The surface this nanobody covered was made up mostly of β-strands, with neighbouring loop residues and a bit of helix, and mixed hydrophobic side chains with charged and polar ones. It belonged to a CheW-like domain-containing protein from Oscillibacter. Every structure and binding change described here came from computation, not experiment.

Target sequence: MNMIDDGTSARAGLEEEVEQYLVFRCDALRIGVRVDCVVEALINQVVTPLPMLPDYVCGIINLRGEVVPVVSIRLRLGKPSADEQSIIVLNVNGTQLGILVDRVDQMVKLPRSSILPMPATNSQKLMCGMSSLPDGGTMLELDSAVLLEH

Starting nanobody: EVQLVESGGGLVQAGDSLRLSCTASGREGFIFAMAWFRQAPGKEREFVSVIDLLKDRTDYADSVRGRFSISADSAKNTVYLQMNSLKPEDTAVYYCAVALRSLTRGPGDPDEYDHWGQGTQVTVSS

In silico complex, binder last:
Amino acid sequence: MNMIDDGTSARAGLEEEVEQYLVFRCDALRIGVRVDCVVEALINQVVTPLPMLPDYVCGIINLRGEVVPVVSIRLRLGKPSADEQSIIVLNVNGTQLGILVDRVDQMVKLPRSSILPMPATNSQKLMCGMSSLPDGGTMLELDSAVLLEH
Amino acid sequence: EVQLVESGGGLVQAGDSLRLSCTASGREGFIFAMAWFRQAPGKEREFVSVIDLLKDRTDYADSVRGRFSISADSAKNTVYLQMNSLKPEDTAVYYCAVALRSLTRGPGDPDEYDHWGQGTQVTVSS
Repeated sequence: MNMIDDGTSARAGLEEEVEQYLVFRCDALRIGVRVDCVVEALINQVVTPLPMLPDYVCGIINLRGEVVPVVSIRLRLGKPSADEQSIIVLNVNGTQLGILVDRVDQMVKLPRSSILPMPATNSQKLMCGMSSLPDGGTMLELDSAVLLEH
Repeated sequence: EVQLVESGGGLVQAGDSLRLSCTASGREGFIFAMAWFRQAPGKEREFVSVIDLLKDRTDYADSVRGRFSISADSAKNTVYLQMNSLKPEDTAVYYCAVALRSLTRGPGDPDEYDHWGQGTQVTVSS
């Protein structure tokens, strides 16, 4: 009955794929973005303001000759600005976008199956999923594509 | 302020192994990369190895590639350098360094790193 690795080979297909998330803070919220969307992380970067833009658009940065807009996650969620020090530069479908966040907390690997849809009562449009973190807290998954919408 | 404490240095014979560790403590941002540099007497500080925690990649100086191995335990804010097949020319003070932002100029540039340890001596006798 002991086939050639029959039990072990069959069980190898039961291993879950994991996704790696960069977890950052916005006030009390912990928000994750997939690491494969992250171009780089910056601290203490000076953002050049631009006139006549929504308040959540902080301005632009020059990233090695590329002009990259920066959006405040706090302001996009209707929270007051604070002493945000970190910018995460994302690649969203070929477009680079910086997000200003309170700080980067950690990097976690989560099973793909552990990301649950947002509750039906969710009024925020920026998040597309949620998951438990190893410490028992909750991570919200950022929908990066929504950040480009008007 | 971030403090880096190296340990595991010592006196060994050629062909021996040592494992260095470096633990980051204190107020810090997220550590995006951890590296080892070394400085032999009368020489400039040189790059040894890096682990880029964002990109999940490692790199090594040519002089140590295949003999040294870098790893990290992010939960403990600790980086390790496993040094195998040690040679007398590996004798140096080994420094740990961390970057609180992405590396952009290359891991061998000391200006990429925001904080440095005080160093641990490794001496390899023949």

Numbering is sequential along each chain and follows no antibody scheme. At the start, the binder's CDR1 rested Phe30 on target Val104, Gln106 and Met107, and Phe32 on target Ala41 and Val104. In CDR2, Leu54 lay against target Val38, and Lys55 hydrogen-bonded to that residue's backbone. In CDR3, Arg101 leaned on target Ile43, while Ser102 touched target Glu40 and hydrogen-bonded to the backbone of Ala41. Each mutant was compared with the baseline, the best design up to that point.

The first mutant had arginine in place of Lys55, and predicted binding went up. Lysine had bonded to the backbone of target Val38, whereas arginine reached Val39 as well. Its broad guanidinium group can donate hydrogen bonds to neighbouring carbonyls, which probably helped. Binder Ser102 also settled against target Ala41, and Thr104 against Glu40. This mutant became the baseline.

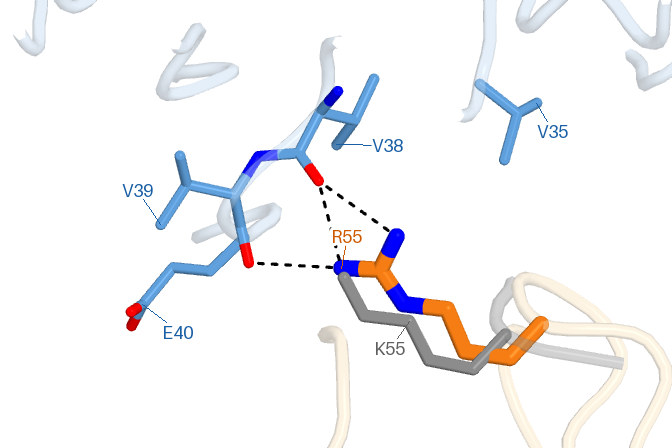
Arginine in place of Lys55 beside target Val38 and Val39, with the old side chain gray, the new one orange and target residues blue. The close-ups each come from a single predicted structure, whose polar contacts are dashed; the discussion ignores those that don't recur across predictions.

With lysine in place of Phe30 and glutamine in place of Asp56, affinity was estimated to be far below the baseline's. Phe30 had covered target Val104, Gln106 and Met107, and Asp56 had formed a salt bridge with target Lys109. The mutant could not be placed reliably, and either the lost ring or the lost charge might have been responsible.

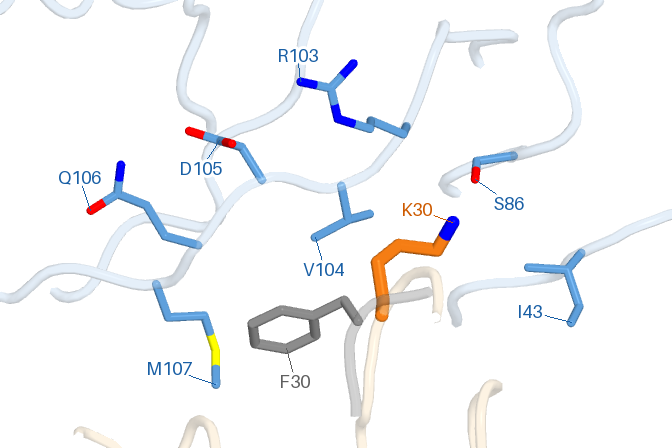
Lysine in place of Phe30, overlaid on the earlier pose near target Val104, Gln106 and Met107.

Given histidine in place of Phe30 and proline in place of Ser102, the binder was expected to bind much less strongly. No dependable binding geometry emerged. Histidine is a more polar partner for target Val104 and Met107, and proline lacks both the amide hydrogen and the hydroxyl that serine could offer the backbone of target Ala41.

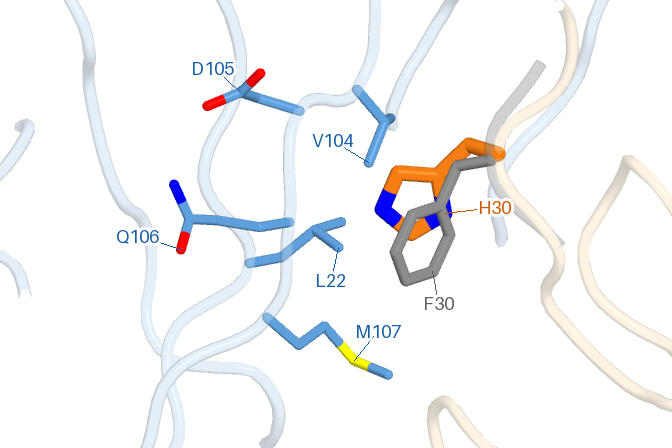
Histidine in place of Phe30, overlaid on the earlier pose near target Val104, Gln106 and Met107.

Isoleucine in place of Phe32, together with phenylalanine in place of Leu54, was a large predicted loss. In the baseline, Phe32 lay on target Ala41 and Val104, and Leu54 on target Val35. The mutant's position was uncertain. Both sites stayed hydrophobic, which suggested that shape mattered at one or both.

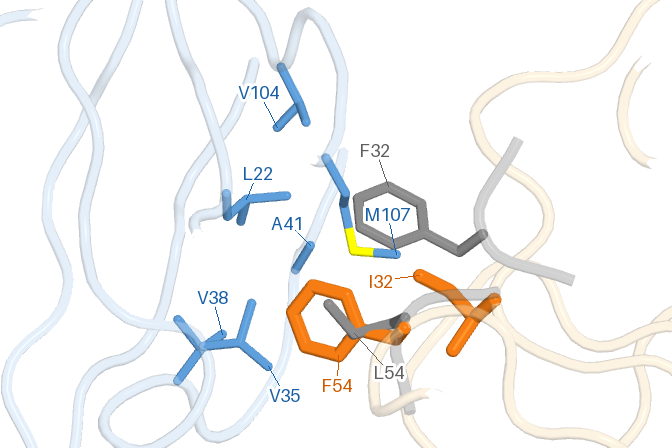
Isoleucine in place of Phe32 and phenylalanine in place of Leu54, near target Val35, Ala41 and Val104.

Tyrosine in place of Arg55 and isoleucine in place of Leu100 made the modelled binder stick far less tightly, with no clear docking arrangement. Leu100 had only grazed target Ile43. Tyrosine could hardly reproduce arginine's bonds to the backbone of target Val38 and Val39, although its effect was not isolated.

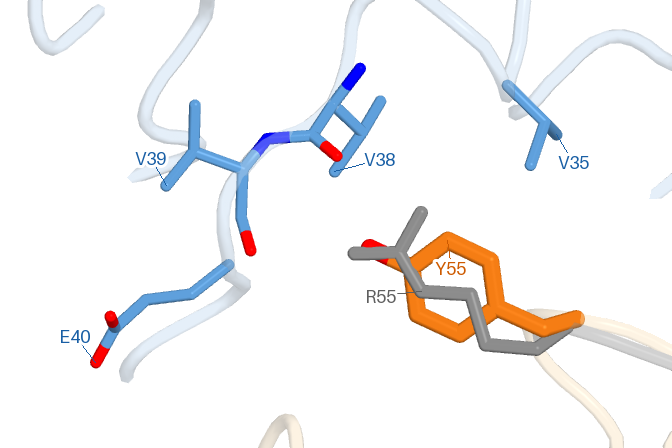
Tyrosine in place of Arg55, overlaid on the earlier pose near target Val38 and Val39.

For leucine in place of Arg55 with tyrosine in place of Leu100, predicted binding dropped sharply. Again the complex was poorly defined. Leucine's side chain cannot hydrogen-bond to the target backbone at all, while tyrosine added bulk near target Ile43.

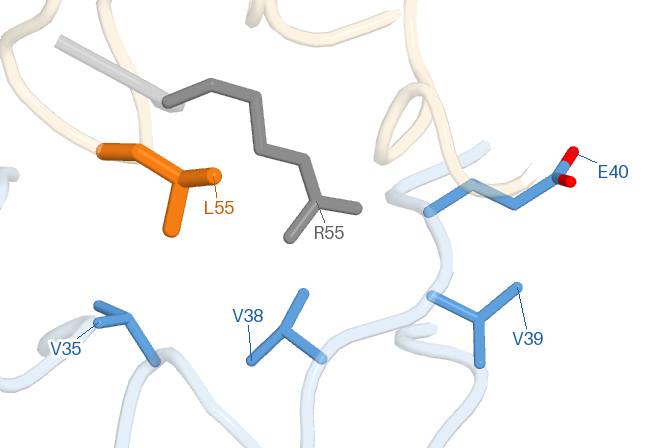
Leucine in place of Arg55, near target Val38 and Val39.

The mutant with arginine in place of Phe32 and phenylalanine in place of Arg55 had a much lower estimated affinity than the baseline. Its contacts could not be assigned with confidence. It put a charge where a ring had met target Ala41 and Val104, and a nonpolar ring where arginine had met backbone, both plausible mismatches.

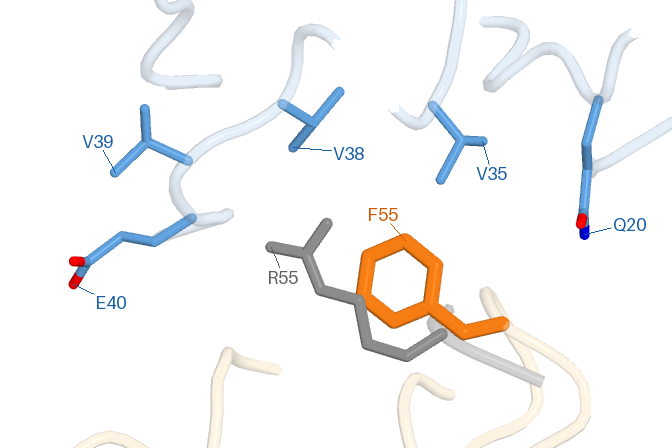
Phenylalanine in place of Arg55, overlaid on the earlier pose near target Val38 and Val39.

With only isoleucine in place of Leu54, the binder was expected to hold the target far more weakly. Leucine's contact with target Val35 gave way to an unresolved pose. Isoleucine is the same size but branches closer to the backbone, so the fit or the CDR2 conformation may have suffered. The contacts did not explain so large an effect.

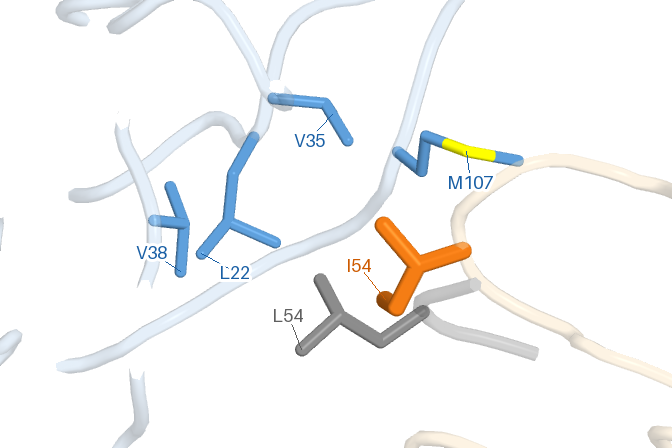
Isoleucine in place of Leu54, near target Val35, Val38 and Met107.

Combining arginine in place of Phe32 with isoleucine in place of Leu54 was also a heavy computed loss. No trustworthy arrangement replaced the contacts with target Val35, Ala41 and Val104. Since isoleucine alone had already done this, the mutant said little about position 32.

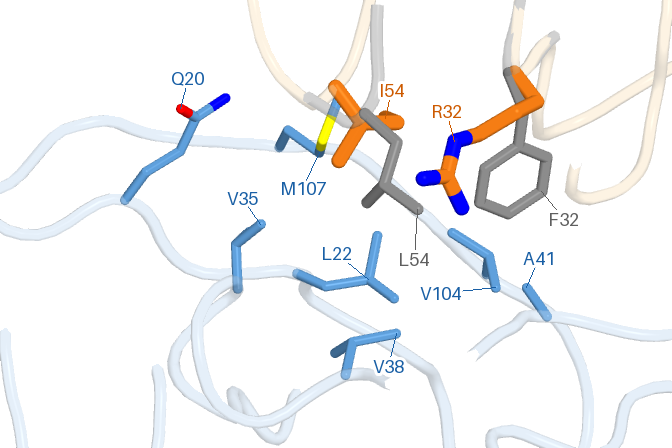
Arginine in place of Phe32 and isoleucine in place of Leu54, overlaid on the earlier pose near target Val35, Ala41 and Val104.

Asparagine in place of Phe30 and valine in place of Ser102 greatly loosened the predicted grip, leaving the binder's placement in doubt. Asparagine offered little nonpolar surface to target Val104 and Met107, and valine removed the hydroxyl beside target Ala41. Either could have contributed.

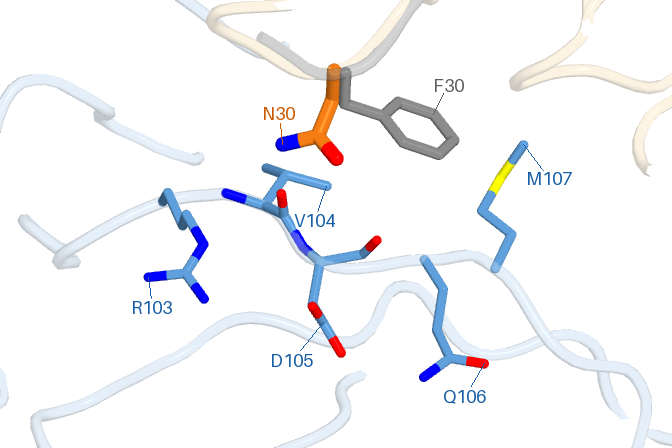
Asparagine in place of Phe30, overlaid on the earlier pose near target Val104, Gln106 and Met107.

With tyrosine in place of Arg101 and alanine in place of Ser102, modelled binding fell steeply and no convincing complex formed. Arg101 had merely brushed target Ala41 and Leu42, whereas Ser102 had hydrogen-bonded to Ala41. Alanine could in principle keep the main-chain bond, so the missing hydroxyl or tyrosine's bulk may have been at fault.

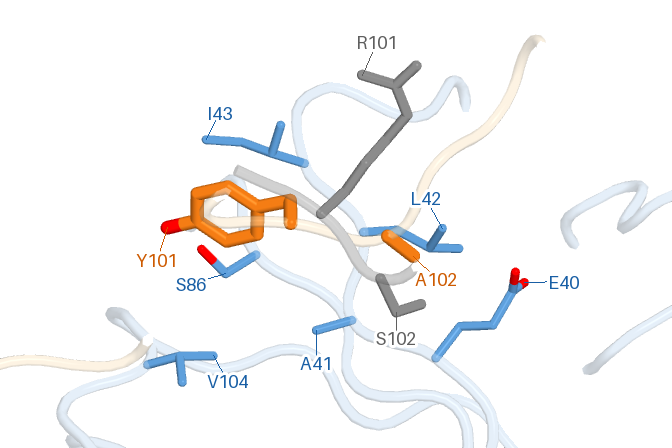
Tyrosine in place of Arg101 and alanine in place of Ser102, near target Ala41, Leu42 and Ile43.

Leucine in place of Phe30 gave an estimated affinity far below the baseline's. The binder adopted a different pose, in which leucine lay against target Asn2, Ile4 and Ala41 instead of Val104, Gln106 and Met107. This single mutation suggested that hydrophobicity was not enough, and that the broad phenyl ring helped hold the original orientation.

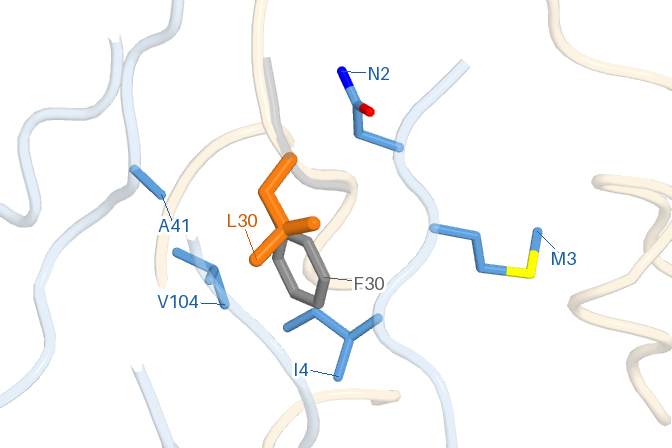
Leucine in place of Phe30 near target Asn2, Ile4 and Ala41, with the old binder overlaid on the new pose.

Given glycine in place of Glu28 and serine in place of Arg101, the binder was expected to bind more strongly. Glu28 had made no lasting contact, and glycine came lightly against target Ile43. Serine exchanged arginine's glancing contacts for a hydrogen bond to the backbone of Ile43. That bond was a plausible source of the gain, but glycine's flexibility or the removal of charges could also have helped. Both mutations joined Arg55 in the new baseline.

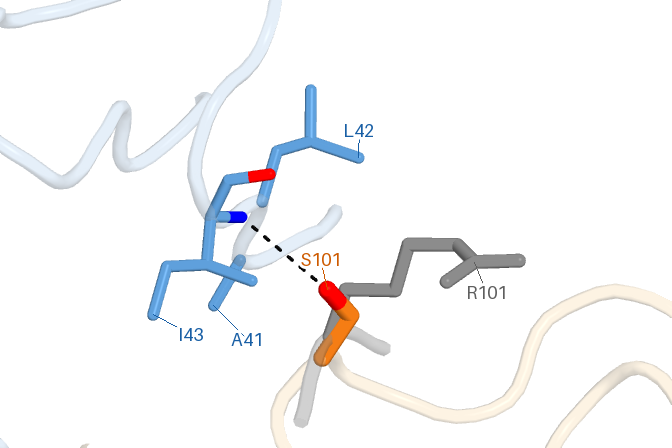
Serine in place of Arg101, beside target Ala41, Leu42 and Ile43.

Glutamate in place of Asp56, with arginine in place of Thr104, made little predicted difference. Glutamate preserved the salt bridge to target Lys109. Threonine had rested on target Glu40, while arginine formed a salt bridge with it and also touched Leu42. However, it came close to target Arg64, and repulsion may have offset the benefit. Neither mutation was kept.

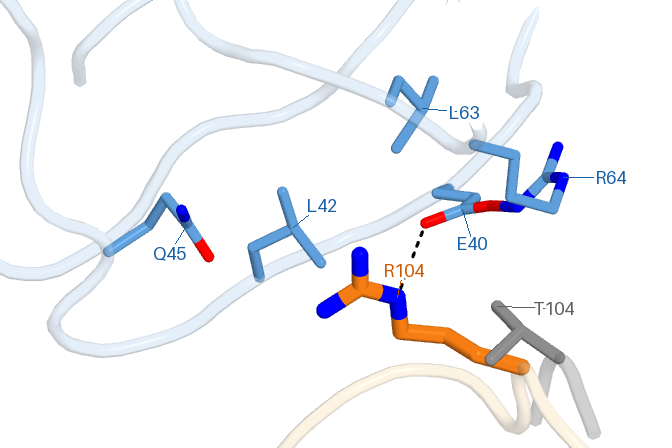
Arginine in place of Thr104, near target Glu40, Leu42 and Arg64.

Tyrosine in place of Leu100 left the modelled binder sticking about as tightly as before. The ring made fuller contact with target Ile43, and binder Phe32 gained contact with target Leu22, but neither brought a clear benefit and the baseline stayed. This tolerance pointed to leucine at position 55 as the likelier problem in the earlier pairing, though the baseline had since changed.

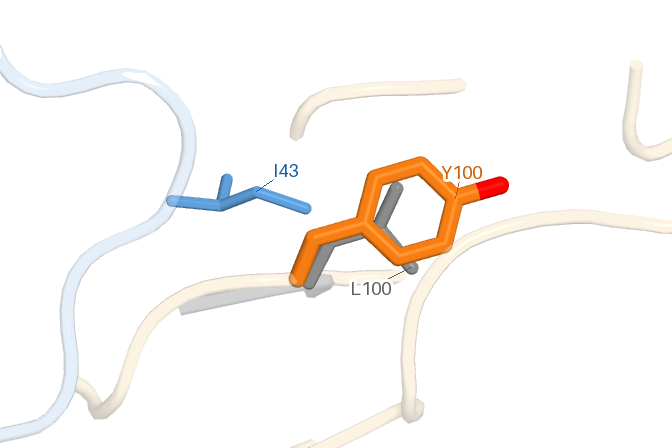
Tyrosine in place of Leu100, beside target Ile43.

For arginine in place of Thr104 on its own, predicted binding stayed roughly level. The longer side chain touched target Leu42 as well as Glu40, this time without a salt bridge, suggesting that the ion pair was not a firm feature. It was not carried forward.

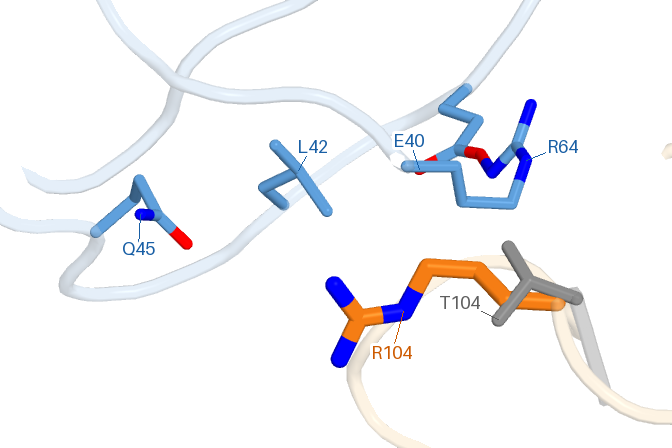
Arginine in place of Thr104, near target Glu40, Leu42 and Arg64.

The best design overall had glycine in place of Glu28, arginine in place of Lys55 and serine in place of Arg101. It was predicted to bind better than the starting nanobody, with moderate confidence in its interface.

Final nanobody: EVQLVESGGGLVQAGDSLRLSCTASGRGGFIFAMAWFRQAPGKEREFVSVIDLLRDRTDYADSVRGRFSISADSAKNTVYLQMNSLKPEDTAVYYCAVALSSLTRGPGDPDEYDHWGQGTQVTVSS

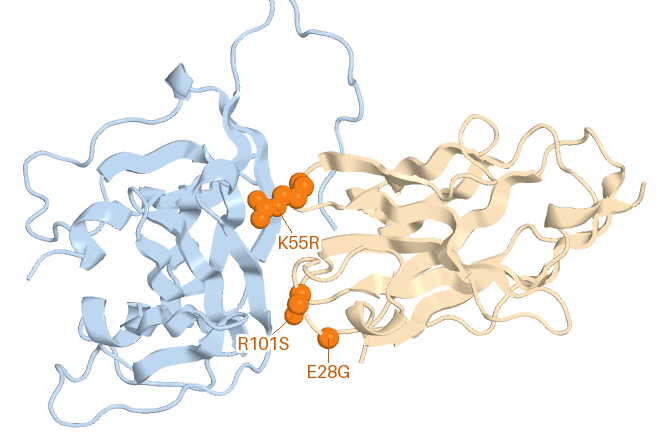
The final complex, with the target pale blue, the binder pale orange and the side chains changed from the start as orange spheres.

Overall, the predictions favored hydrogen bonds to the target's exposed backbone from Val38 to Ile43. These came from binder Arg55 at Val38 and Val39, and from small hydroxyl-bearing residues, Ser102 at Ala41 and Ser101 at Ile43, although Ser101 was only tested alongside Gly28. They also favored closely matched hydrophobic shapes: binder Phe30 over target Val104, Gln106 and Met107, and Leu54 against Val35 and Met107, where even conservative replacements were costly. Binder Phe32 over target Ala41 and Val104, and an acidic residue at 56 facing target Lys109, looked worth keeping, though neither they nor Ser102 were mutated alone. Extra bulk at binder positions 100 and 104 was tolerated but brought no clear gain. The changes to avoid were smaller or polar residues at 30, reshaping Leu54 and, on the evidence of paired mutations, aromatic or aliphatic residues at 55 and loss of the serine at 102.